# Substitutions in a nanobody against a DUF3572 protein

Target, a DUF3572 domain-containing protein from Rhodospirillales: MHDTMLSPASAEVTALRALAWLVTDQDRAMRFLALTGCDSQTLRQRAGEAEVLGAVLDFLLDDESALLAFADEVDLPAQSVALARHALPGALRR

Starting nanobody (VHH): QVQLVESGGGLVQPGRSLRLSCAASGYISSIDVMAWYRQAPGKQRELVASILPDFIAVYADSVKGRFTISRDNGKNTVYLQMNSLKPEDTAVYYCNVVGKNYWGQGTQVTVSS

Co-folded model of the target and the binder:
């Protein structure tokens, strides 16, 4: 696997970009909040926590259409999301 | 394609404040996360604060409660308000788009008695 060329890629970077993509679309944001039981204030207060970032990536990994849309928009391989999730705490393989 | 110009650094005493500005030229996507990084001599560049499009701000533990990132939606400008500055905050500060390589020259912040 080739190293990053100019800046290091990280699970946190991918997750932050995913969170940004999620919150810019009202329907996606509301669906995420409903599925996780989280309200918008909790999300704003805890957005940088690994648990929240992990939940964002899990939301994408459980919704292939959203995953592919995100990956296409940010020009990343869809597998990057799974790799990022695995690198964050609380990853559950299965 | 995007140029980022940092300003507002300087030499200040501990406990004082500075406000950094970052002017971006070029296209910034509606889903882009803007951020401030810093790099002290001999250390790796570290993420200090980021701001998501919906004004969600994320901070490194070392700056929580002292630094505030903000963004002007009508302009491609990001700010970092740095209060209660400590010698450990001495670094060159850079702004960037998270995940991108648009690094500018940065702005030096020196906190010394």
């Amino acid at each position: 696997m080739h190293d990053t060329m100019l800046s290091p890629a990280s699970a946190e970077v991918t997750a932050l970009r995913a969170l940004a993509w999620l919150v810019t679309d009202q329907d996606r944001a509301m669906r995420f909040l409903a599925l996780t039981g989280c309200d918008s204030q909790t999300l704003r207060q805890r957005a940088g926590e690994a648990e929240v970032l992990g939940a964002v990536l899990d939301f994408l990994l459980d919704d292939e259409s959203a995953l592919l849309a995100f990956a296409d928009e940010v020009d990343l391989p869809a597998q990057s999301v799974a790799l990022a999730r695995h690198a964050l705490p609380g990853a559950l393989r299965r | 394609q995007v140029q980022l110009v940092e300003s507002g650094g300087g030499l200040v005493q501990p406990g004082r404040s500075l406000r950094l500005s970052c002017a971006a030229s070029g296209y910034i996507s509606s889903i882009d996360v803007m951020a401030w990084y810093r790099q002290a001599p001999g250390k790796q560049r570290e993420l200090v604060a980021s701001i998501l499009p919906d004004f969600i701000a994320v901070y490194a533990d070392s700056v929580k409660g002292r630094f505030t990132i903000s963004r002007d939606n009508g302009k491609n400008t990001v700010y970092l308000q740095m209060n209660s500055l400590k010698p450990e905050d001495t670094a060159v500060y850079y702004c960037n788009v998270v995940g991108k390589n648009y690094w500018g020259q940065g702005t030096q912040v020196t906190v010394s008695s």

The site covers a helical stretch of the target from Glu12 to Thr24, together with Arg44, Glu73 and Val74, also in helices, and the loop residues Ala47 and Gly48. The nanobody meets it with all three binding loops, CDR1, CDR2 and CDR3. Residues are numbered sequentially along each chain, not by an antibody scheme.

All structures and binding outcomes here are predicted, not measured. Each round makes a substitution in the running best, at first the starting nanobody, and is judged against it.

1. What does V33Y, in CDR1, do to binding? Prediction: The variant is predicted to bind far worse. The binder's Val33 only grazes the target's Leu16 and Ala20, yet with tyrosine there the nanobody cannot be placed reliably on the target. There may be too little room for an aromatic ring. Val33 stays.

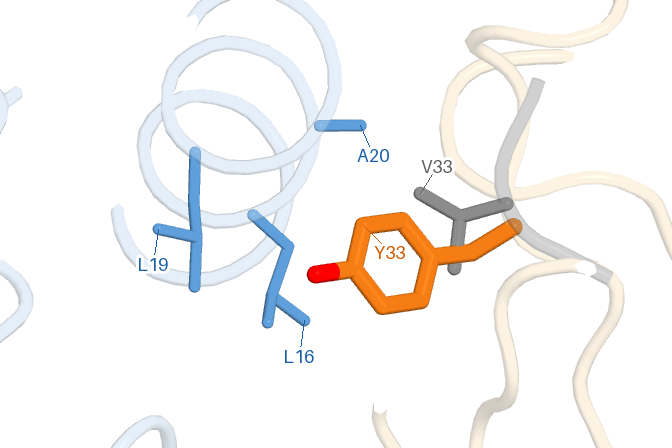
V33Y beside target Leu16, Leu19 and Ala20, with the old side chain gray, the new one orange and target residues blue. In every panel, a dashed line is a polar contact in that particular model; a bond that most other predictions lack is treated as absent in the text.

2. How does N101D, in CDR3, fare? Prediction: Predicted affinity is essentially unchanged. Neither asparagine nor aspartate keeps up any contact with the target, so the added negative charge probably has nothing to act on. The substitution is not carried forward.

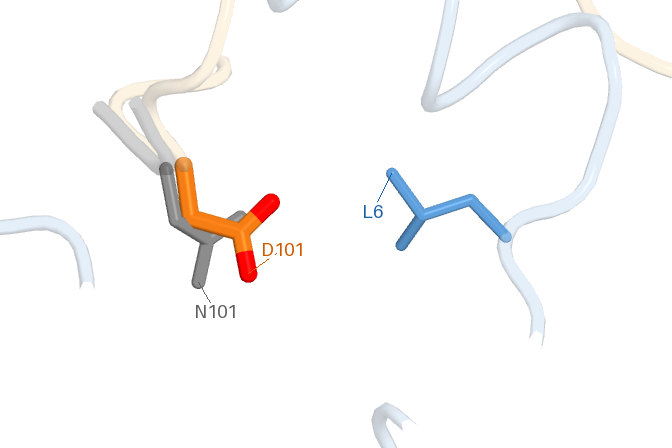
N101D, shown with target Leu6.

3. What follows from I31G, in CDR1? Prediction: It is predicted to weaken binding. The binder's Ile31 rests against target Trp21, Thr24 and Glu73, whereas glycine only brushes Ala20 and Thr24. Elsewhere, binder Val58 and Val98 gain contact with target Leu16 and Arg17 respectively, while binder Asp54 loses target Val23. The gains apparently cannot replace the nonpolar surface that isoleucine supplies, and Ile31 stays.

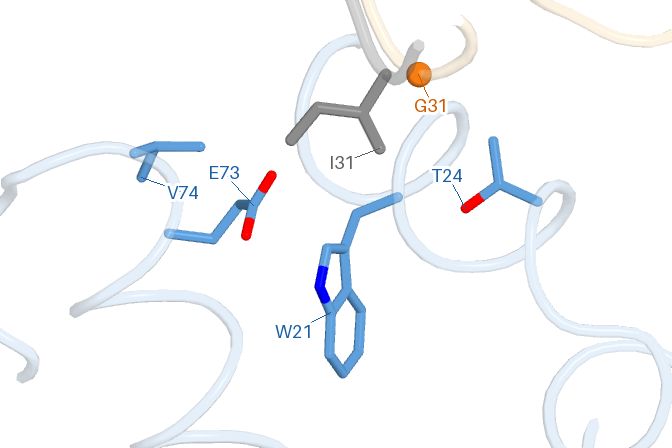
I31G, shown with target Trp21, Thr24, Glu73 and Val74.

4. How does V33L, in CDR1, compare with the running best? Prediction: It comes out far behind in the prediction. Valine's light touch on target Leu16 and Ala20 gives way to a complex with no dependable arrangement. Leucine is also nonpolar and only one carbon larger, so this result and the tyrosine result together suggest a tight limit on size or shape. Val33 is retained.

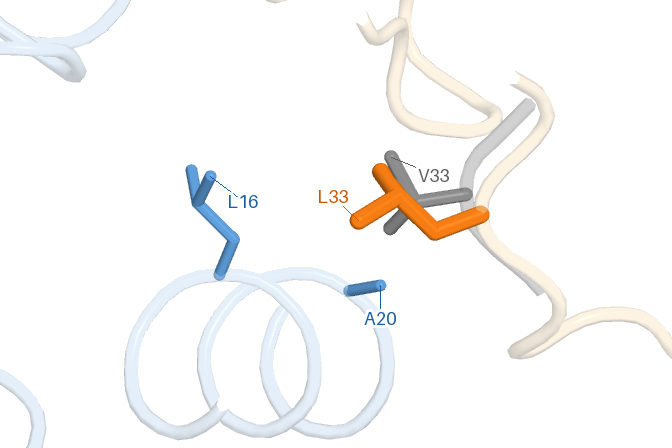
V33L, shown with target Leu16 and Ala20.

5. What is the effect of F55D, in CDR2? Prediction: Predicted affinity rises sharply. Phenylalanine and aspartate each just graze target Arg44, and the neighboring binder residue Asp54 loses its contact with target Val23, so the contacts do not explain the gain. It may help to remove a greasy ring that has little to lie against, or to add negative charge in the vicinity of an arginine. F55D enters the running best.

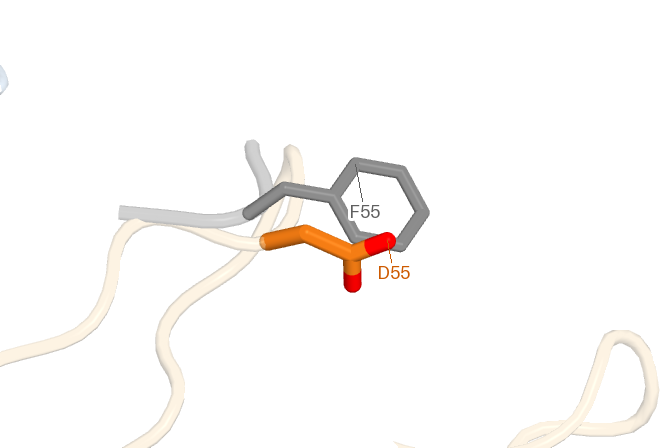
F55D, with no target residue near enough to be drawn.

6. What happens with P53K, in CDR2? Prediction: Predicted affinity falls steeply. The binder's Pro53 sits against target Ala20 and Thr24, but lysine finds no lasting partner and the nanobody shifts. Binder Ile31 trades target Trp21 for Ala20, and binder Val33 settles against Leu16 and Arg17. The backbone hydrogen bond from binder Asp54 to target Arg44 disappears, as does a contact between binder Ile56 and target Val23. A long, charged chain seems ill suited to the place of a compact ring. Pro53 stays.

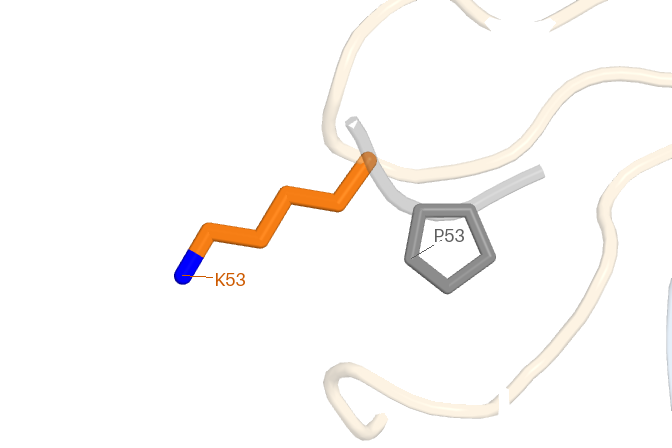
P53K, with the old binder laid onto the new pose and no target residue near enough to be drawn.

7. Where does I31Y, in CDR1, leave the design? Prediction: The variant is predicted to bind worse. Tyrosine keeps isoleucine's contacts with target Trp21 and Glu73, reaches Val74 and forms a hydrogen bond to the Glu73 backbone, while binder Pro53 picks up target Val23. However, position 31 no longer lies against target Thr24. Isoleucine's fit across both Trp21 and Thr24 may matter more than the added contacts. Ile31 is kept.

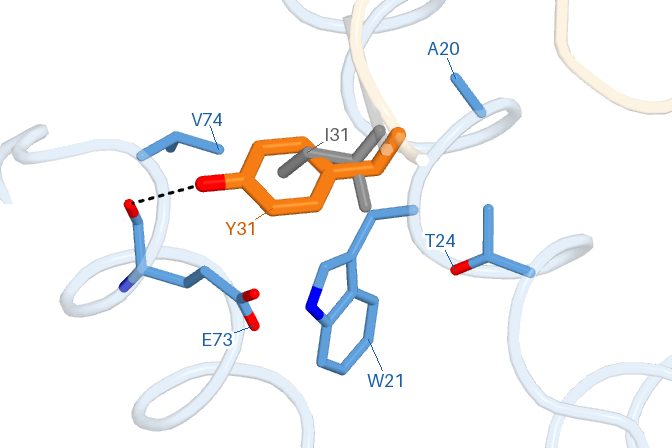
I31Y, shown with target Ala20, Trp21, Thr24, Glu73 and Val74.

8. How does D54L, in CDR2, affect binding? Prediction: It is predicted to strengthen binding. The binder's Asp54 has both a salt bridge and a backbone hydrogen bond with target Arg44, and leucine keeps only the hydrogen bond. These contacts alone do not account for the improvement. Possibly a nonpolar side chain is more at home near target Val23, and the salt bridge does not repay the cost of stripping water from its charges. D54L joins F55D in the running best.

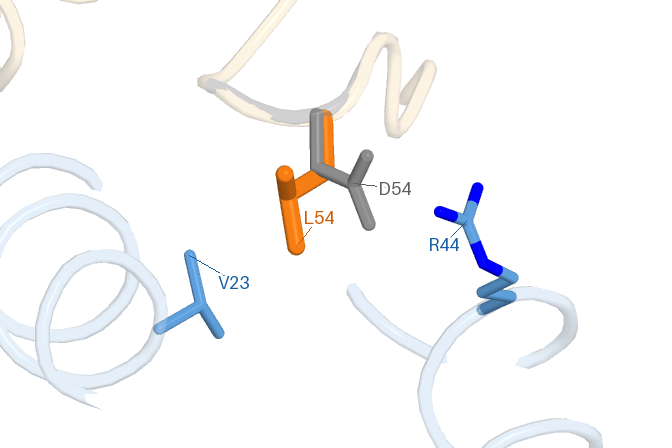
D54L, shown with target Val23 and Arg44.

9. What does P53E, in CDR2, bring? Prediction: This design is predicted to bind much worse. Proline's close fit against target Ala20 and Thr24 becomes a glancing contact between glutamate and Val23 and Thr24. Binder Ile56 also moves from target Val23 to Leu43. Since both charges fare badly here, the loss of proline's shape is a likelier cause than the sign of the charge. The running best is unchanged.

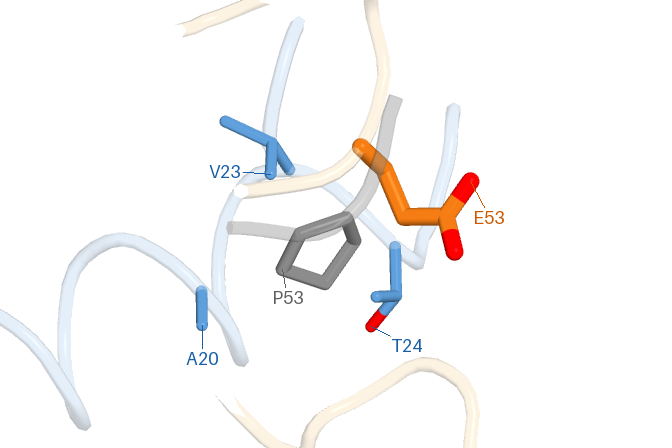
P53E, shown with target Ala20, Val23 and Thr24.

10. How does the design respond to P53M, in CDR2? Prediction: The substitution is predicted to weaken binding greatly. Where proline nestles against target Ala20 and Thr24, methionine yields no trustworthy model of the complex. Being uncharged and nonpolar is evidently not enough. Proline also restricts the backbone, which may hold CDR2 in a shape that matches the helix. Pro53 remains.

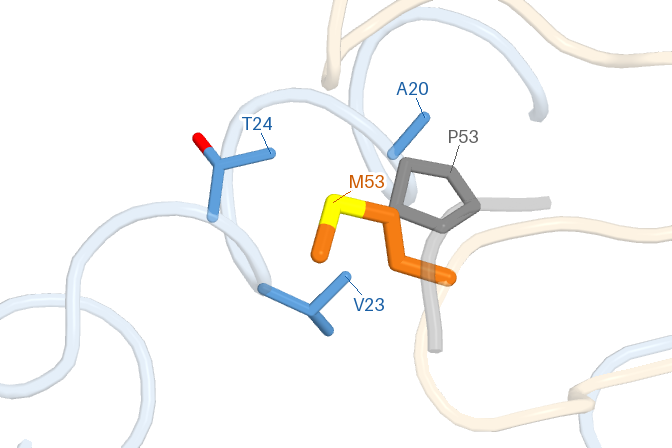
P53M, shown with target Ala20, Val23 and Thr24.

11. What does V33Y, in CDR1, do with F55D and D54L in place? Prediction: It again comes out far behind in the prediction. Valine now lightly touches target Leu16, Arg17 and Ala20, and tyrosine once more leaves the nanobody's placement uncertain. The CDR2 substitutions do not appear to have made room for a ring, so Val33 stays.

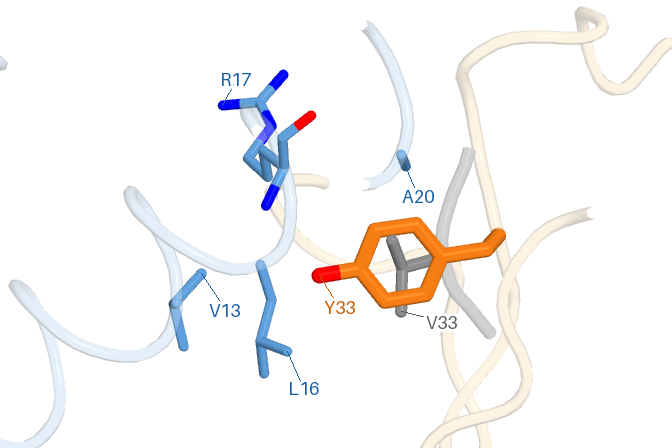
V33Y, shown with target Val13, Leu16, Arg17 and Ala20.

12. What is the outcome of L54N, in CDR2? Prediction: Predicted affinity falls. Both residues make the backbone hydrogen bond to target Arg44, so the contacts offer no explanation. Leucine has now outperformed both aspartate and asparagine, which are similarly branched but polar, suggesting that this position prefers a nonpolar side chain. Leu54 is retained.

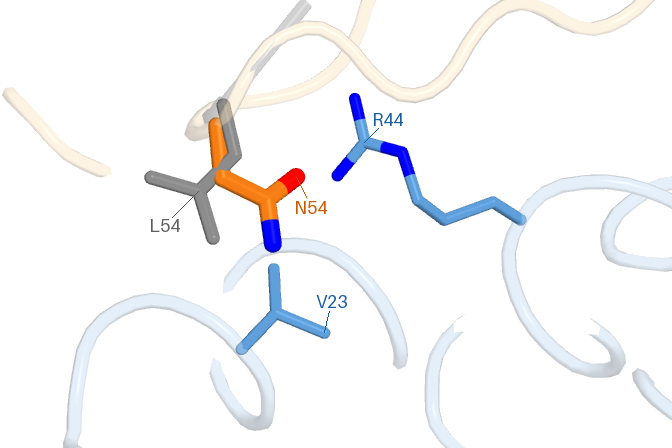
L54N, shown with target Val23 and Arg44.

13. How does I31E, in CDR1, turn out? Prediction: The variant is predicted to bind far worse. Glutamate lies against target Thr24 and forms a hydrogen bond with it, but gives up isoleucine's packing with Trp21 and Glu73. It also brings its negative charge close to that of Glu73. Repulsion and lost nonpolar contact probably outweigh the new bond. Ile31 stays.

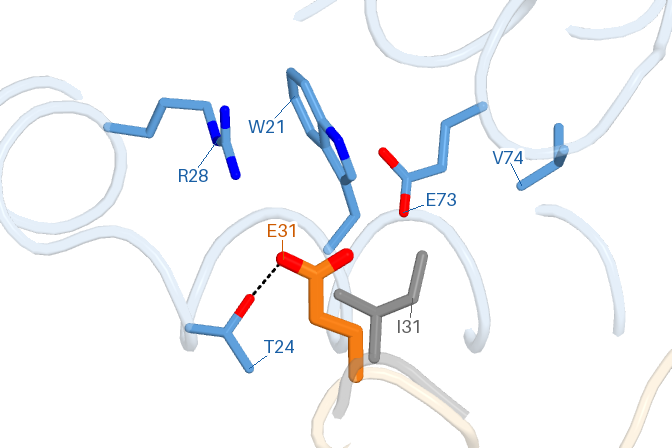
I31E, shown with target Trp21, Thr24, Arg28, Glu73 and Val74.

14. What comes of P53I, in CDR2? Prediction: Predicted affinity drops a long way. Proline's seat on target Ala20 and Thr24 is replaced by an arrangement too uncertain to read contacts from. A branched nonpolar residue thus joins lysine, glutamate and methionine as a poor substitute, supporting the idea that the ring itself matters. Pro53 is kept.

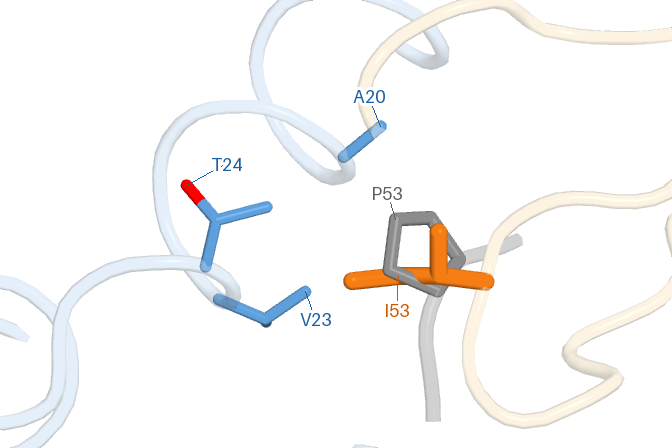
P53I, shown with target Ala20, Val23 and Thr24.

15. How does V98L, in CDR3, compare with the running best? Prediction: It comes out ahead in the prediction. The binder's Val98 lies against target Val13, and leucine keeps that contact while extending to Leu16 and Arg17 on the next turn of the helix. The extra reach probably fills space that valine leaves open. V98L is carried forward with F55D and D54L.

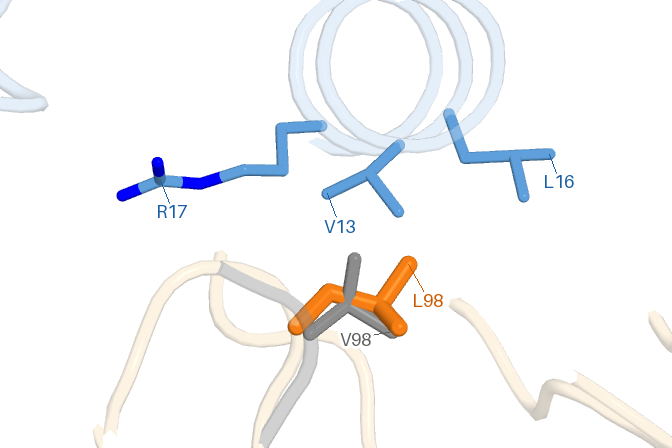
V98L, shown with target Val13, Leu16 and Arg17.

16. What is the effect of G99W, in CDR3? Prediction: It is predicted to weaken binding severely. Glycine only skims target Val13 and Arg17, whereas tryptophan presses against both and also against Thr14 and Leu76. Meanwhile, binder Leu98 loses its contact with target Arg17. The large ring may displace its neighbor, or the loop may need a backbone shape that glycine adopts easily. Gly99 stays.

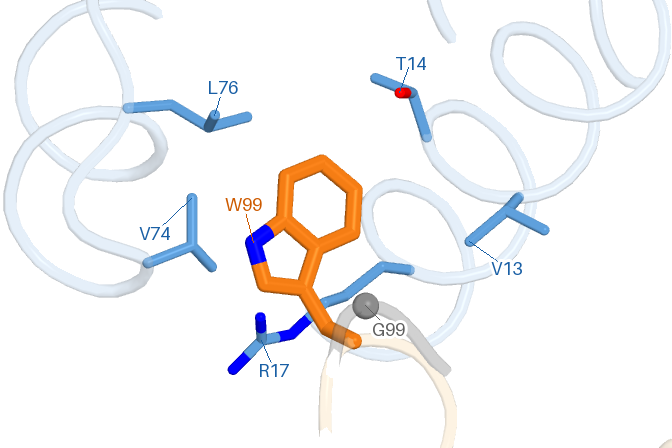
G99W, shown with target Val13, Thr14, Arg17, Val74 and Leu76.

17. What does L52I, in CDR2, do to binding? Prediction: The variant is predicted to bind worse. Both isomers rest on target Leu19 and Ala20. Elsewhere, binder Leu98 gains a backbone hydrogen bond to target Arg17, while binder Ile56 loses target Val23. Moving the branch closer to the backbone may alter how CDR2 sits on the helix. Leu52 is retained.

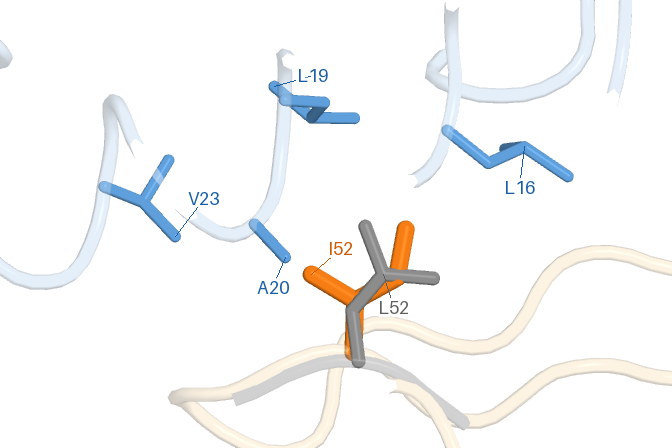
L52I, shown with target Leu16, Leu19, Ala20 and Val23.

The best design overall carries D54L, F55D and V98L. It is predicted to bind far better than the starting nanobody, and its interface is modelled with confidence.

Final nanobody: QVQLVESGGGLVQPGRSLRLSCAASGYISSIDVMAWYRQAPGKQRELVASILPLDIAVYADSVKGRFTISRDNGKNTVYLQMNSLKPEDTAVYYCNVLGKNYWGQGTQVTVSS

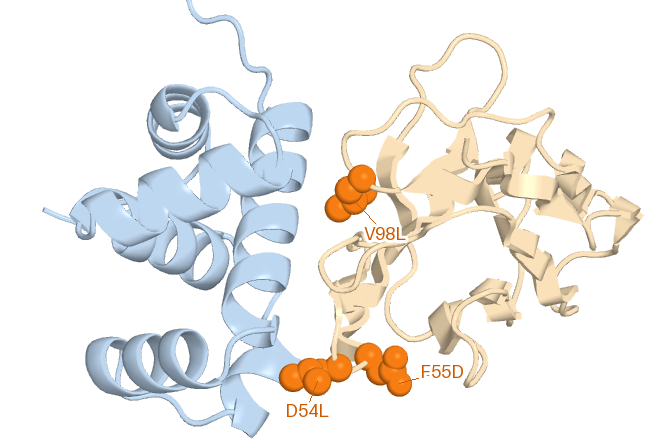
The whole final complex, with the target pale blue, the binder pale orange and the side chains changed by D54L, F55D and V98L as orange spheres.

Against this target, the predictions favor medium-sized nonpolar side chains fitted along the helix from Val13 to Thr24. In CDR1, binder Ile31 spans target Trp21, Thr24 and Glu73. In CDR2, binder Leu52 covers target Leu19 and Ala20, and binder Pro53 sets its rigid ring against Ala20 and Thr24. In CDR3, binder Leu98 reaches target Val13, Leu16 and Arg17. Near target Arg44, the favored binder residues are leucine at 54, which keeps the backbone hydrogen bond, and aspartate over phenylalanine at 55.

Binder Ile56, against target Val23 and Arg44, and binder Val58, against target Leu16, Ala47 and Gly48, complete the nonpolar surface, though alternatives to them are untested. The same is true of alternatives to binder Lys100, whose positive charge remains close to target Arg17.

The predictions disfavor replacing the binder's Pro53, enlarging Val33, putting tryptophan at 99, moving the branch at 52 or making 54 polar. At 31 they disfavor glycine, tyrosine and especially a negative charge beside target Glu73. Overall, they favor side chains of the appropriate size and shape over those that simply add contacts or hydrogen bonds.